Side-chain choices in a minibinder against truncated hemoglobin GlbO

The target is the group 2 truncated hemoglobin GlbO from Actinomycetes.

Target sequence: MTEIPRDTLQEQTFYEQVGGEETFRRLVHRFYQGVAEDPLLKPMYPEEDLGPAEERFRLFLMQYWGGPRTYTERRGHPRLRMRHVPFRVDRAAHDAWLGHMRTALDELGLAPEHEQRLWDYLTYAAASMVNTEG

Starting binder sequence: SEEEMEEFEELFEEIMEEVKEVLREAIENGMSFPEAFREVLRFLRRQIREGRWKSFEQAFYFFMVLFENFLEMYDRVVEELEQ

Folding the sequences together gives this model.
């Protein structure tokens, strides 16, 4: 009996499994389209153009999930983008943020296990700043 | 008020510097990029539990700023450690 050699399991990163850069580009782009039209979230951004924020967030997610390390220019320092705007950043803002992410994720059409893994992470990250039992 | 905003800015800056130290330690301990980010999230959750943030609004805004700028912060810390 000849054993069929299985290729050495190539450890594909999650990034690769879900379609690489294009998947994250679509996800983040759609998310920021929602943010741009949201009266709760848009005012939190001091800039009219959300493009730079979109790019930074996309690159972060790509690297988090195993994508390539991307050379990062030193711009958009985490200086205070907080303009002391008295936004009503409360549970409604949190829910809106997740809602836009949910919509963006739904539109990707990922395999159920990949979709669930992304959603679990995104909700875990967002919930880190909500009152949760310790 | 302007006093409340100044207090928030000072808290923001203080926590940001502490996040950098958490990140530096994580990287020095050999953690991967996602592991280091999770350590930062754990740190921030502790700050919420310990009542350091004055409001949910402050904490969530910090989260948004961090989330969008973490990669640049990470790269800088790595660069500093590698010389």
């Amino acid at each position: 009996m000849t054993e069929i050699p299985r290729d050495t399991l190539q450890e594909q990163t999650f990034y690769e499994q879900v379609g690489g850069e294009e998947t994250f580009r679509r996800l983040v782009h759609r998310f920021y389209q929602g943010v741009a039209e949201d009266p709760l979230l848009k005012p939190m951004y001091p800039e009219e153009d959300l493009g730079p924020a979109e790019e930074r967030f996309r690159l972060f997610l790509m690297q988090y999930w195993g994508g390539p390390r991307t050379y990062t220019e030193r711009r958009g320092h985490p200086r205070l983008r907080m303009r002391h705007v008295p936004f009503r950043v409360d549970r409604a803002a949190h829910d809106a943020w997740l809602g836009h992410m949910r919509t963006a994720l739904d539109e990707l059409g990922l395999a159920p296990e990949h979709e669930q893994r992304l959603w679990d992470y995104l909700t875990y990250a967002a919930a880190s700043m909500v009152n949760t039992e310790g | 008020s302007e006093e409340e905003m100044e207090e928030f800015e000072e808290l923001f800056e203080e926590i940001m510097e502490e996040v950098k130290e958490v990140l530096r330690e994580a990287i020095e301990n050999g953690m991967s990029f996602p592991e280091a980010f999770r350590e930062v999230l754990r740190f921030l959750r502790r700050q919420i539990r310990e009542g350091r943030w004055k409001s949910f609004e402050q904490a969530f805004y910090f989260f948004m700023v961090l989330f969008e700028n973490f990669l640049e912060m990470y790269d800088r810390v790595v660069e500093e450690l590698e010389q």

Nothing here is measured at the bench; structures and outcomes alike come from a model.

Q: Binder Val65, in helix 3, has no lasting contact with the target. What does Val65Phe do?

A: It is predicted to strengthen binding, and this variant becomes the working design. The new ring rests against target Leu80, probably reaching a nonpolar surface that valine is too short to cover.

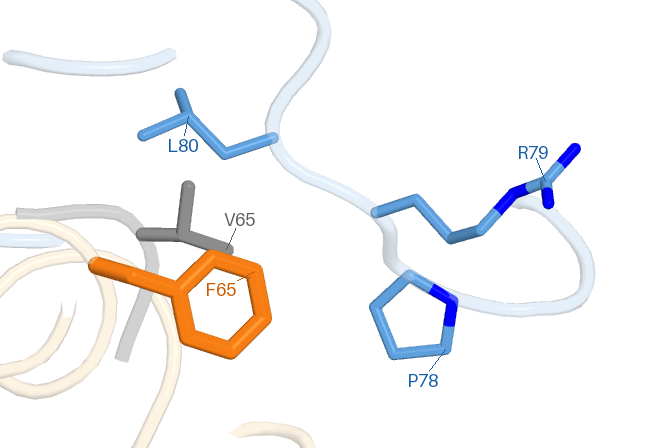
Val65Phe, with the old side chain gray, the new one orange, and target Pro78, Arg79 and Leu80 blue. Here and below, any dashes link polar atoms that lie close in one sampled model; only those that persist from model to model count as bonds in the text.

Q: Binder Phe67, in helix 3, lies among target Phe57, Phe60, Trp97 and Ala125, while binder Glu4, in helix 1, has no regular partner. How do Glu4Gln and Phe67Pro fare together?

A: Predicted binding is about the same, so neither is kept. Proline retains target Phe57 and Phe60, but binder Glu68 loses its hydrogen bonds to target Tyr32 and Tyr45. New packing elsewhere, including binder Ala59 against target Met129, may compensate.

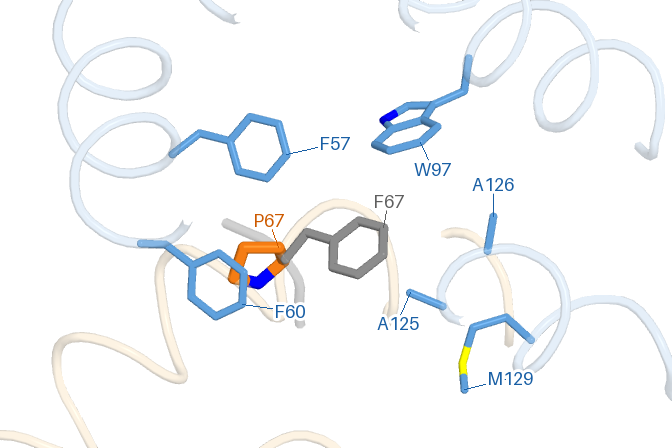
Phe67Pro among target Phe57, Phe60, Trp97 and Ala125.

Q: Binder Phe33, in helix 2, covers target Phe60, Gln63 and Tyr64, and binder Asp75, in helix 3, forms a salt bridge with target Arg69. What follows from Phe33Gln with Asp75Gln?

A: The pair is predicted to impair binding severely and is dropped. The model cannot place the binder reliably. Losing the aromatic packing, the charge pair or both could be responsible.

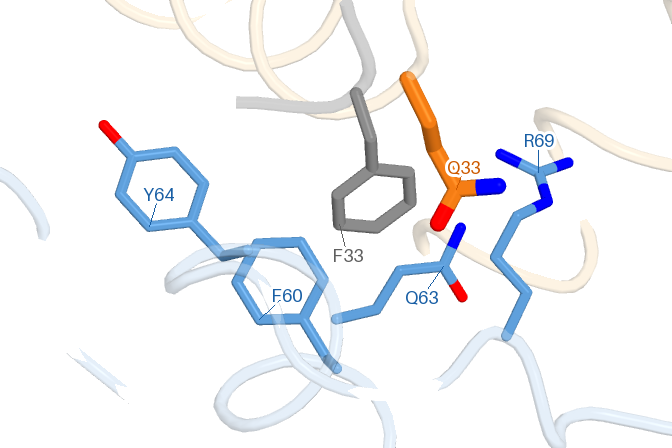
Phe33Gln beside target Phe60, Gln63, Tyr64 and Arg69.

Q: In helix 2, binder Leu41 sits against target Tyr124 and Ala125. Does Leu41Val matter?

A: Hardly, by the model, and leucine stays. The shorter valine only grazes target Tyr124 and Ser128. A hydrogen bond from binder Arg45 to target Tyr124 and a salt bridge from binder Glu9 to target Arg83 may offset the lost packing.

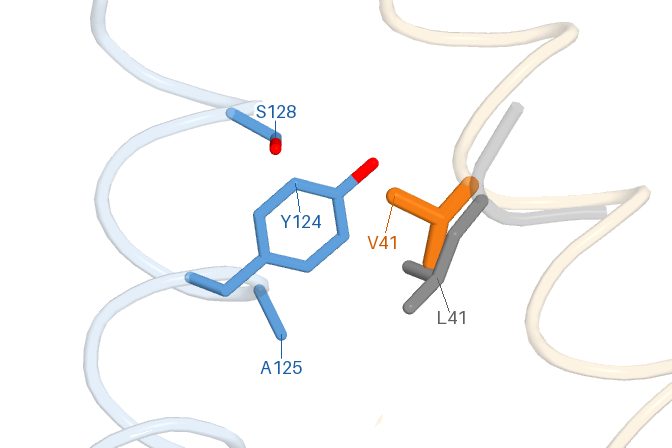
Leu41Val facing target Tyr124, Ala125 and Ser128.

Q: Binder Arg38, also in helix 2, hydrogen-bonds to target Tyr64. What about Arg38Lys?

A: The complex is predicted to be about as stable, and arginine remains. Lysine keeps the charge but merely brushes target Tyr64, suggesting that this hydrogen bond is dispensable.

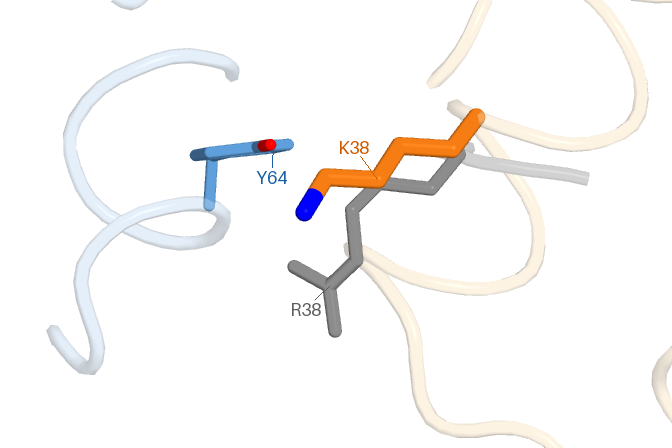
Arg38Lys next to target Tyr64.

Q: Along helix 2, binder Pro34 leans on target Tyr64, and binder Glu50 makes no persistent contact. What do Pro34Arg and Glu50Ser bring?

A: They are predicted to weaken binding and are set aside. Arginine still meets target Tyr64 but comes close to target Arg117. Repulsion between the positive charges is a plausible cause, though the step does not separate the edits.

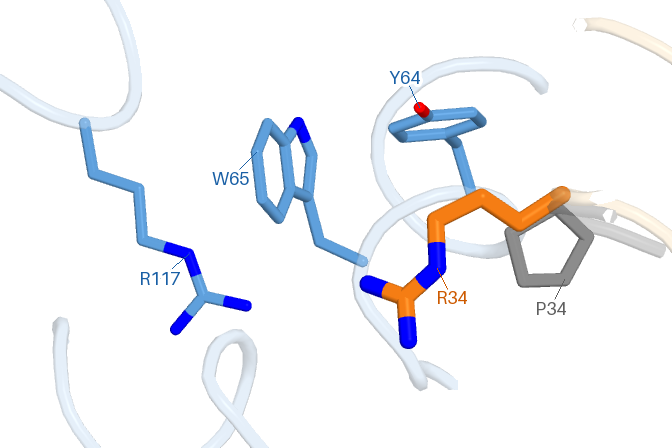
Pro34Arg with target Tyr64, Trp65 and Arg117.

Q: Binder Arg76, in helix 3, hydrogen-bonds to the backbone of target Gly76 and lies along target His77 and Pro78. What if Arg76Asn accompanies Pro34Leu, at the position against target Tyr64?

A: This variant is far less likely to bind, by the model, and is discarded. No dependable arrangement of the complex emerges. Asparagine may be too short to replace arginine, but the leucine could equally be at fault.

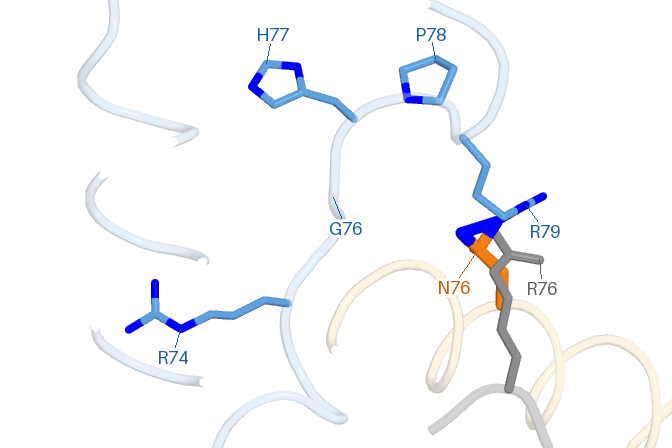
Arg76Asn near target Gly76, His77 and Pro78.

Q: Binder Phe8, in helix 1, skims target Phe87, and binder Val78, in helix 3, just reaches target Arg69. How do Phe8Glu and Val78Leu compare?

A: Predicted binding holds level, leaving the working design as it is. Glutamate finds no stable partner, and leucine stays at the fringe of target Arg69. Such light contacts probably contribute little.

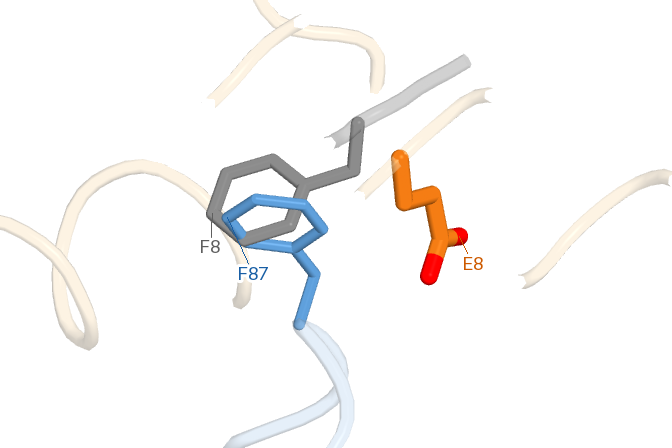
Phe8Glu and target Phe87.

Q: Binder Phe70, in helix 3, presses against target Phe60. What happens with the larger ring of Phe70Trp?

A: The edit is predicted to destabilize the complex and is not kept. Tryptophan holds the same partner, but the binder's own Phe60 loses contact with target His94. The extra bulk may shift how the helix sits.

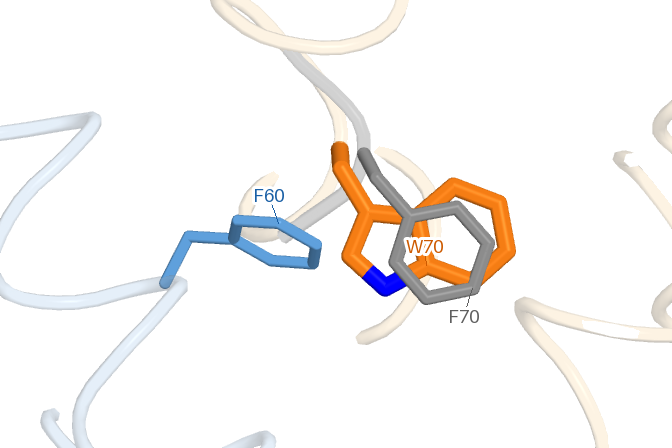
Phe70Trp against target Phe60.

Q: With binder Phe65 on target Leu80 and binder Val78 grazing target Arg69, what comes of Phe65Thr plus Val78Ile?

A: Binding is predicted to weaken, so both are dropped. Those contacts persist, but binder Phe60 parts from target Trp97, and binder Met64 from target Met44. Small, polar threonine may support the neighboring packing poorly, although isoleucine could contribute.

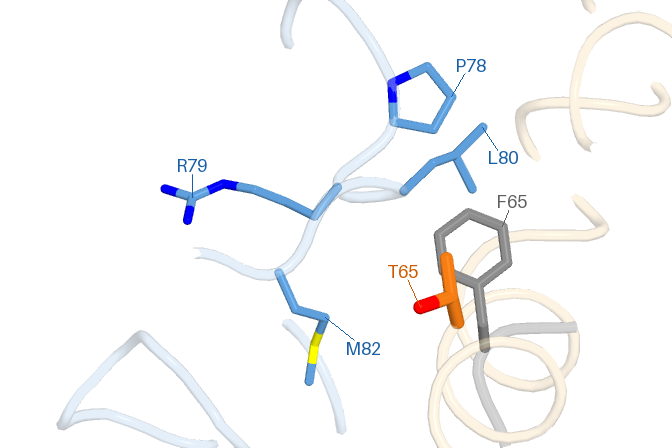
Phe65Thr beside target Pro78, Arg79, Leu80 and Met82.

Q: Suppose Val78Ile, near target Arg69, comes instead with Pro34Tyr, replacing the proline on target Tyr64?

A: The pair is predicted to impair binding and is left out. Both positions keep their partners, yet binder Arg38 loses its hydrogen bond to target Tyr64, and binder Leu41 leaves target Tyr124. Tyrosine may crowd helix 2, but Val78Ile, shared with the previous step, remains a suspect.

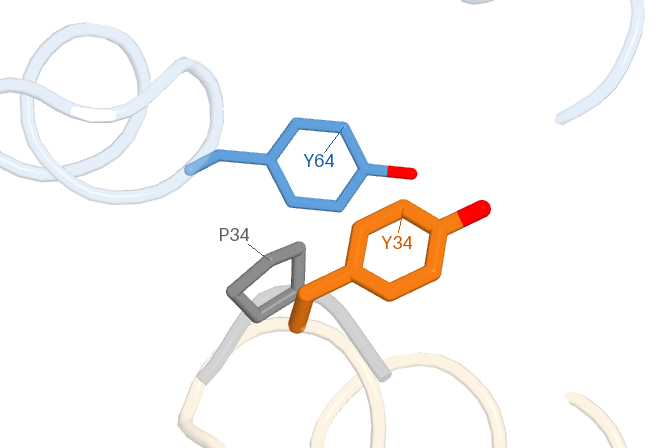
Pro34Tyr alongside target Tyr64.

Q: Binder Leu41 contacts target Tyr124 and Ala125, whereas binder Glu4 is unengaged. What is the effect of Glu4Gln with Leu41Ile?

A: The model finds binding about as likely, and neither is adopted. Neither new side chain settles against the target. As with valine, giving up leucine's packing seems to cost little.

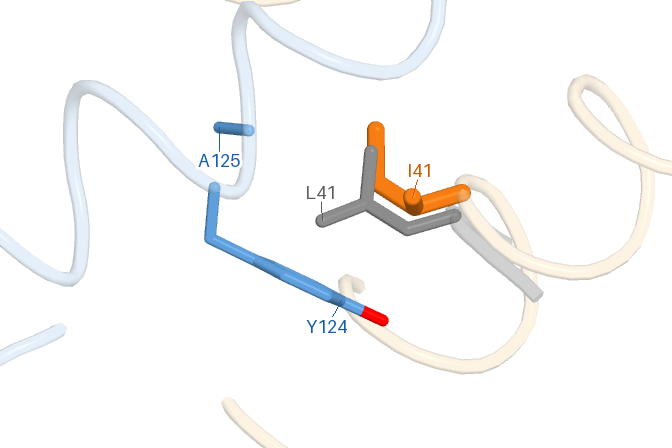
Leu41Ile opposite target Tyr124 and Ala125.

Q: In helix 3, binder Phe60 nestles among target Val89, Ala93, His94 and Trp97, while binder Arg76 engages target Gly76, His77 and Pro78. How do Phe60Tyr and Arg76Tyr perform?

A: Predicted stability scarcely moves, and the working design stands. Binder Tyr60 trades target Ala93 for Met44 and Val130, while binder Tyr76 keeps only target His77. The pocket appears to accept either aromatic ring.

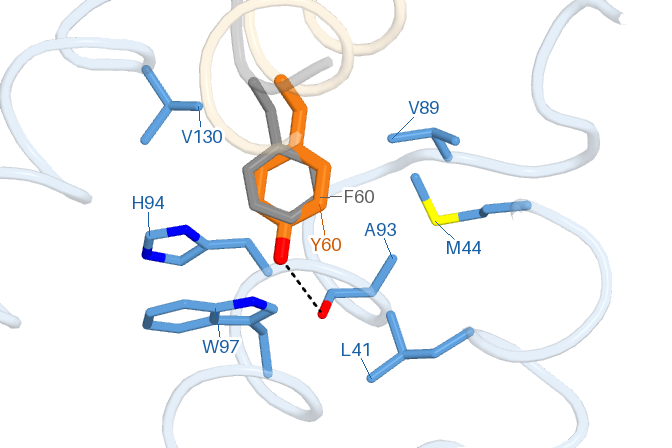
Phe60Tyr among target Met44, Val89, His94, Trp97 and Val130.

Q: Binder Phe70 meets target Phe60, and its helix 3 neighbor Leu71 meets target Leu59 and Thr72. What do Phe70Ile and Leu71Thr do?

A: Together they are predicted to destabilize the complex, and neither is retained. Isoleucine still reaches target Phe60, but threonine makes only glancing contact with target Phe60 and Gln63. The smaller side chains probably bury less of this nonpolar patch.

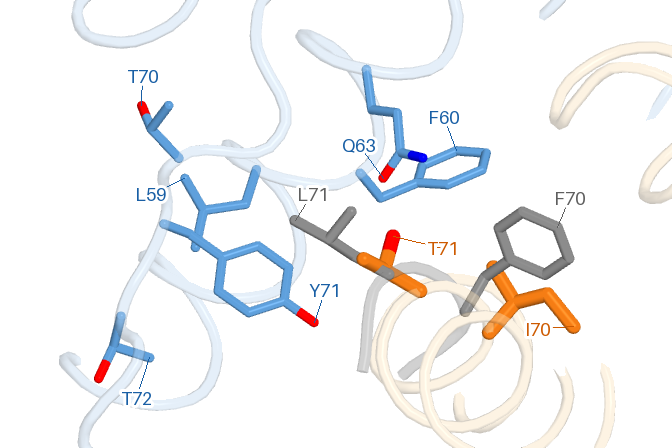
Phe70Ile and Leu71Thr with target Leu59, Phe60, Gln63 and Thr72.

Q: Binder Pro34 rests on target Tyr64, and binder Phe67 on target Phe57, Phe60, Trp97 and Ala125. What about Pro34Gln with Phe67Met?

A: The pair is predicted to improve binding, and both enter the working design. Glutamine lies against target Tyr64 and hydrogen-bonds to its backbone, while methionine keeps target Phe57 and Phe60. Binder Glu72 also gains a hydrogen bond to the backbone of target Arg75. Glutamine's amide, a donor that proline lacks, may help, as may methionine's flexibility; neither edit is tested alone.

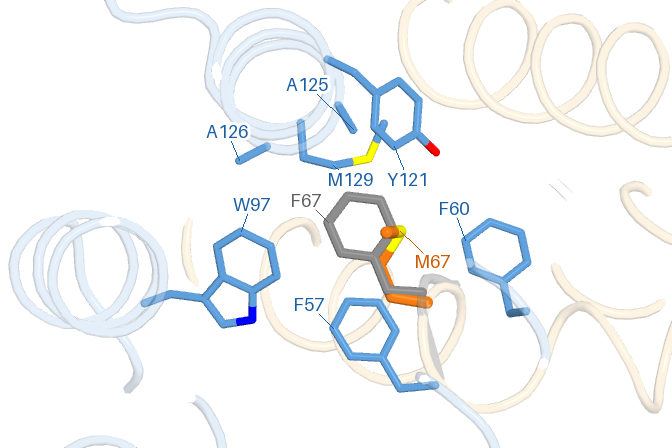
Phe67Met near target Phe57, Phe60, Trp97 and Ala125.

Q: Binder Phe65 now lies on target Pro78. How does Phe65Met fare?

A: It makes binding less likely, by the model, so phenylalanine stays. Methionine contacts target Tyr45 instead, and the hydrogen bonds from binder Arg38 and Glu72 disappear. With the valine and threonine results, this suggests that the target loop favors a broad, rigid ring.

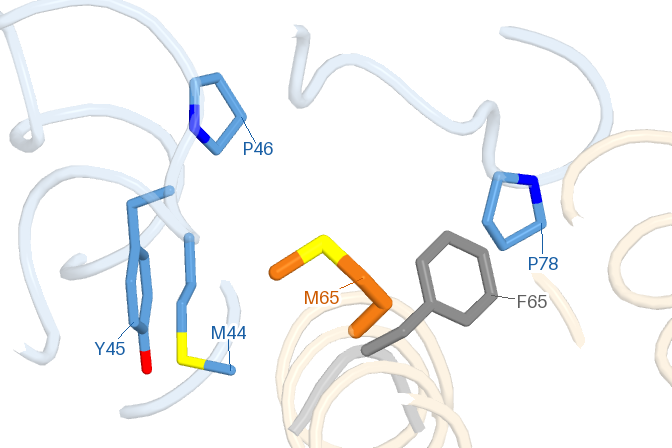
Phe65Met with target Met44, Tyr45, Pro46 and Pro78.

Q: Binder Phe37, in helix 2, touches target Phe60, Tyr64 and Tyr121, and binder Glu57, in helix 3, touches target Val89. What results from Phe37Val and Glu57Gly?

A: They are predicted to stabilize the complex and join the working design. Valine keeps target Phe60 and Tyr64, while glycine lightly brushes target Pro86 and Val89. Binder Leu41 gains target Tyr121, and binder Phe60 gains target Leu41 and Met44. Less bulk at either site may let the helices settle more snugly.

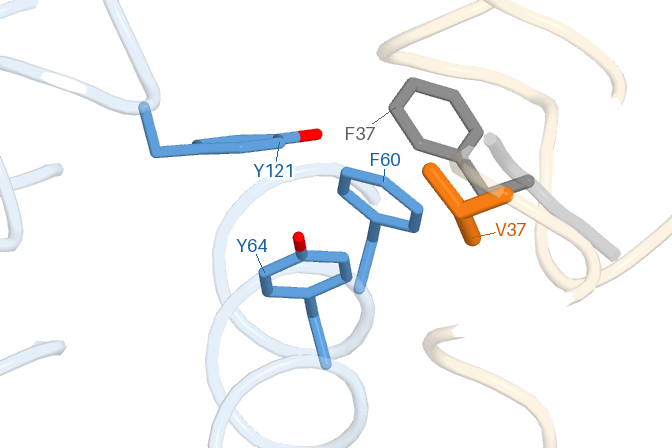
Phe37Val facing target Phe60, Tyr64 and Tyr121.

Q: Binder Glu4 still lacks a partner, and binder Phe33 covers target Phe60, Gln63 and Tyr64. What do Glu4Tyr and Phe33Tyr change?

A: The model predicts weaker binding, and both are dropped. Binder Tyr33 keeps the same neighbors and binder Tyr4 reaches target Phe87, while binder Phe60 loses target Leu41. These contacts offer no clear explanation.

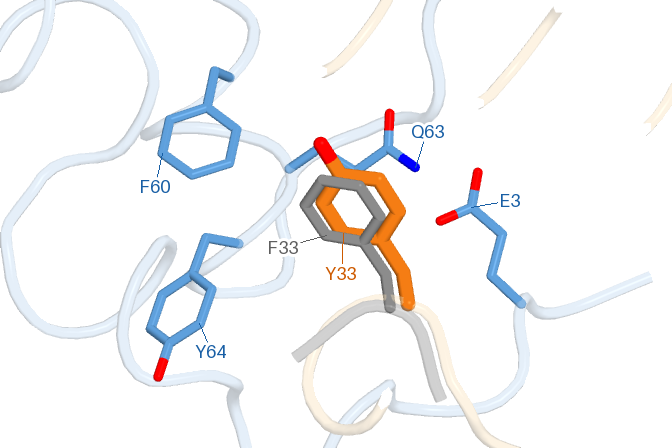
Phe33Tyr beside target Phe60, Gln63 and Tyr64.

Q: Binder Ile48, in helix 2, sits on target Met129 and Val130. What does Ile48Tyr do?

A: Predicted binding is essentially unchanged, and isoleucine remains. Tyrosine keeps only target Met129, and gains and losses of packing elsewhere may cancel out.

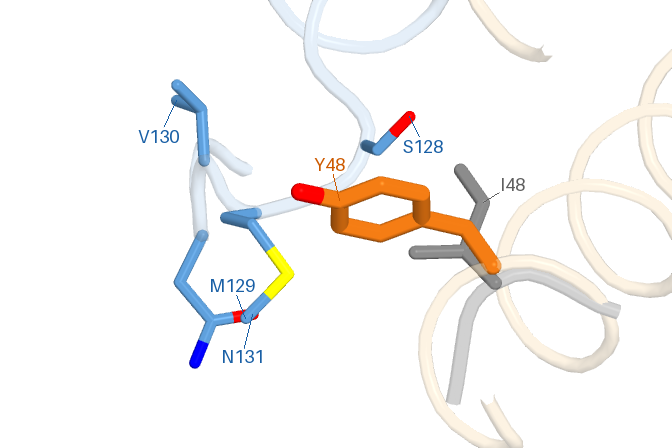
Ile48Tyr near target Ser128, Met129, Val130 and Asn131.

The best design overall carries Pro34Gln, Phe37Val, Glu57Gly, Val65Phe and Phe67Met. By the model, it is far more likely to bind than the start, and its interface is predicted with confidence.

Final binder sequence: SEEEMEEFEELFEEIMEEVKEVLREAIENGMSFQEAVREVLRFLRRQIREGRWKSFGQAFYFFMFLMENFLEMYDRVVEELEQ

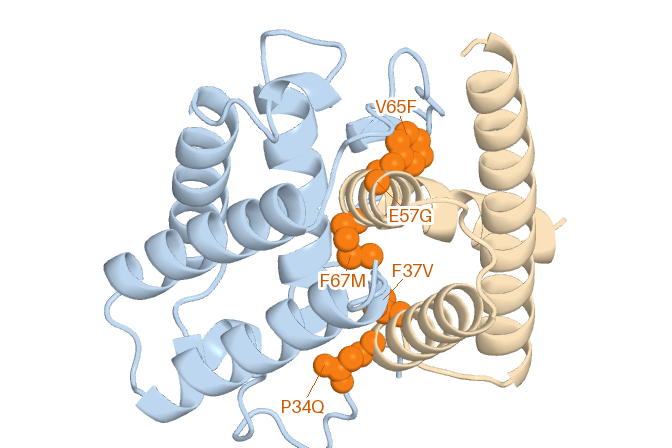
The final complex, with the target pale blue, the binder pale orange and side chains that differ from the start as orange spheres.

Against this target, the predictions favor a broad nonpolar face built mainly on binder helix 3. Binder Phe56, Phe60, Tyr61, Phe63 and Met64 cover the region around target Met44, His94, Trp97 and Met129, though only position 60 is varied, and it tolerates tyrosine. The clearest preferences are for phenylalanine at binder position 65, against the target loop from Pro78 to Leu80, and for phenylalanine over tryptophan at 70. Binder Met67 and Leu71 extend the packing around target Phe60, while binder Glu68, Asn69 and Asp75 supply hydrogen bonds.

On binder helix 2, the favored combination around target Tyr64 is phenylalanine at 33, a neutral hydrogen-bonding glutamine at 34 and a compact valine at 37, accompanied by glycine at 57 in helix 3. All these preferences rest on paired edits. Binder positions 38, 41 and 48 appear more forgiving.

The predictions disfavor replacing the ring at binder position 65 or enlarging the one at 70. With less certainty about which edit is responsible, they also argue against glutamine or tyrosine at 33, leucine or tyrosine at 34, a positive charge near target Arg117, and shrinking binder positions 70 and 71 together.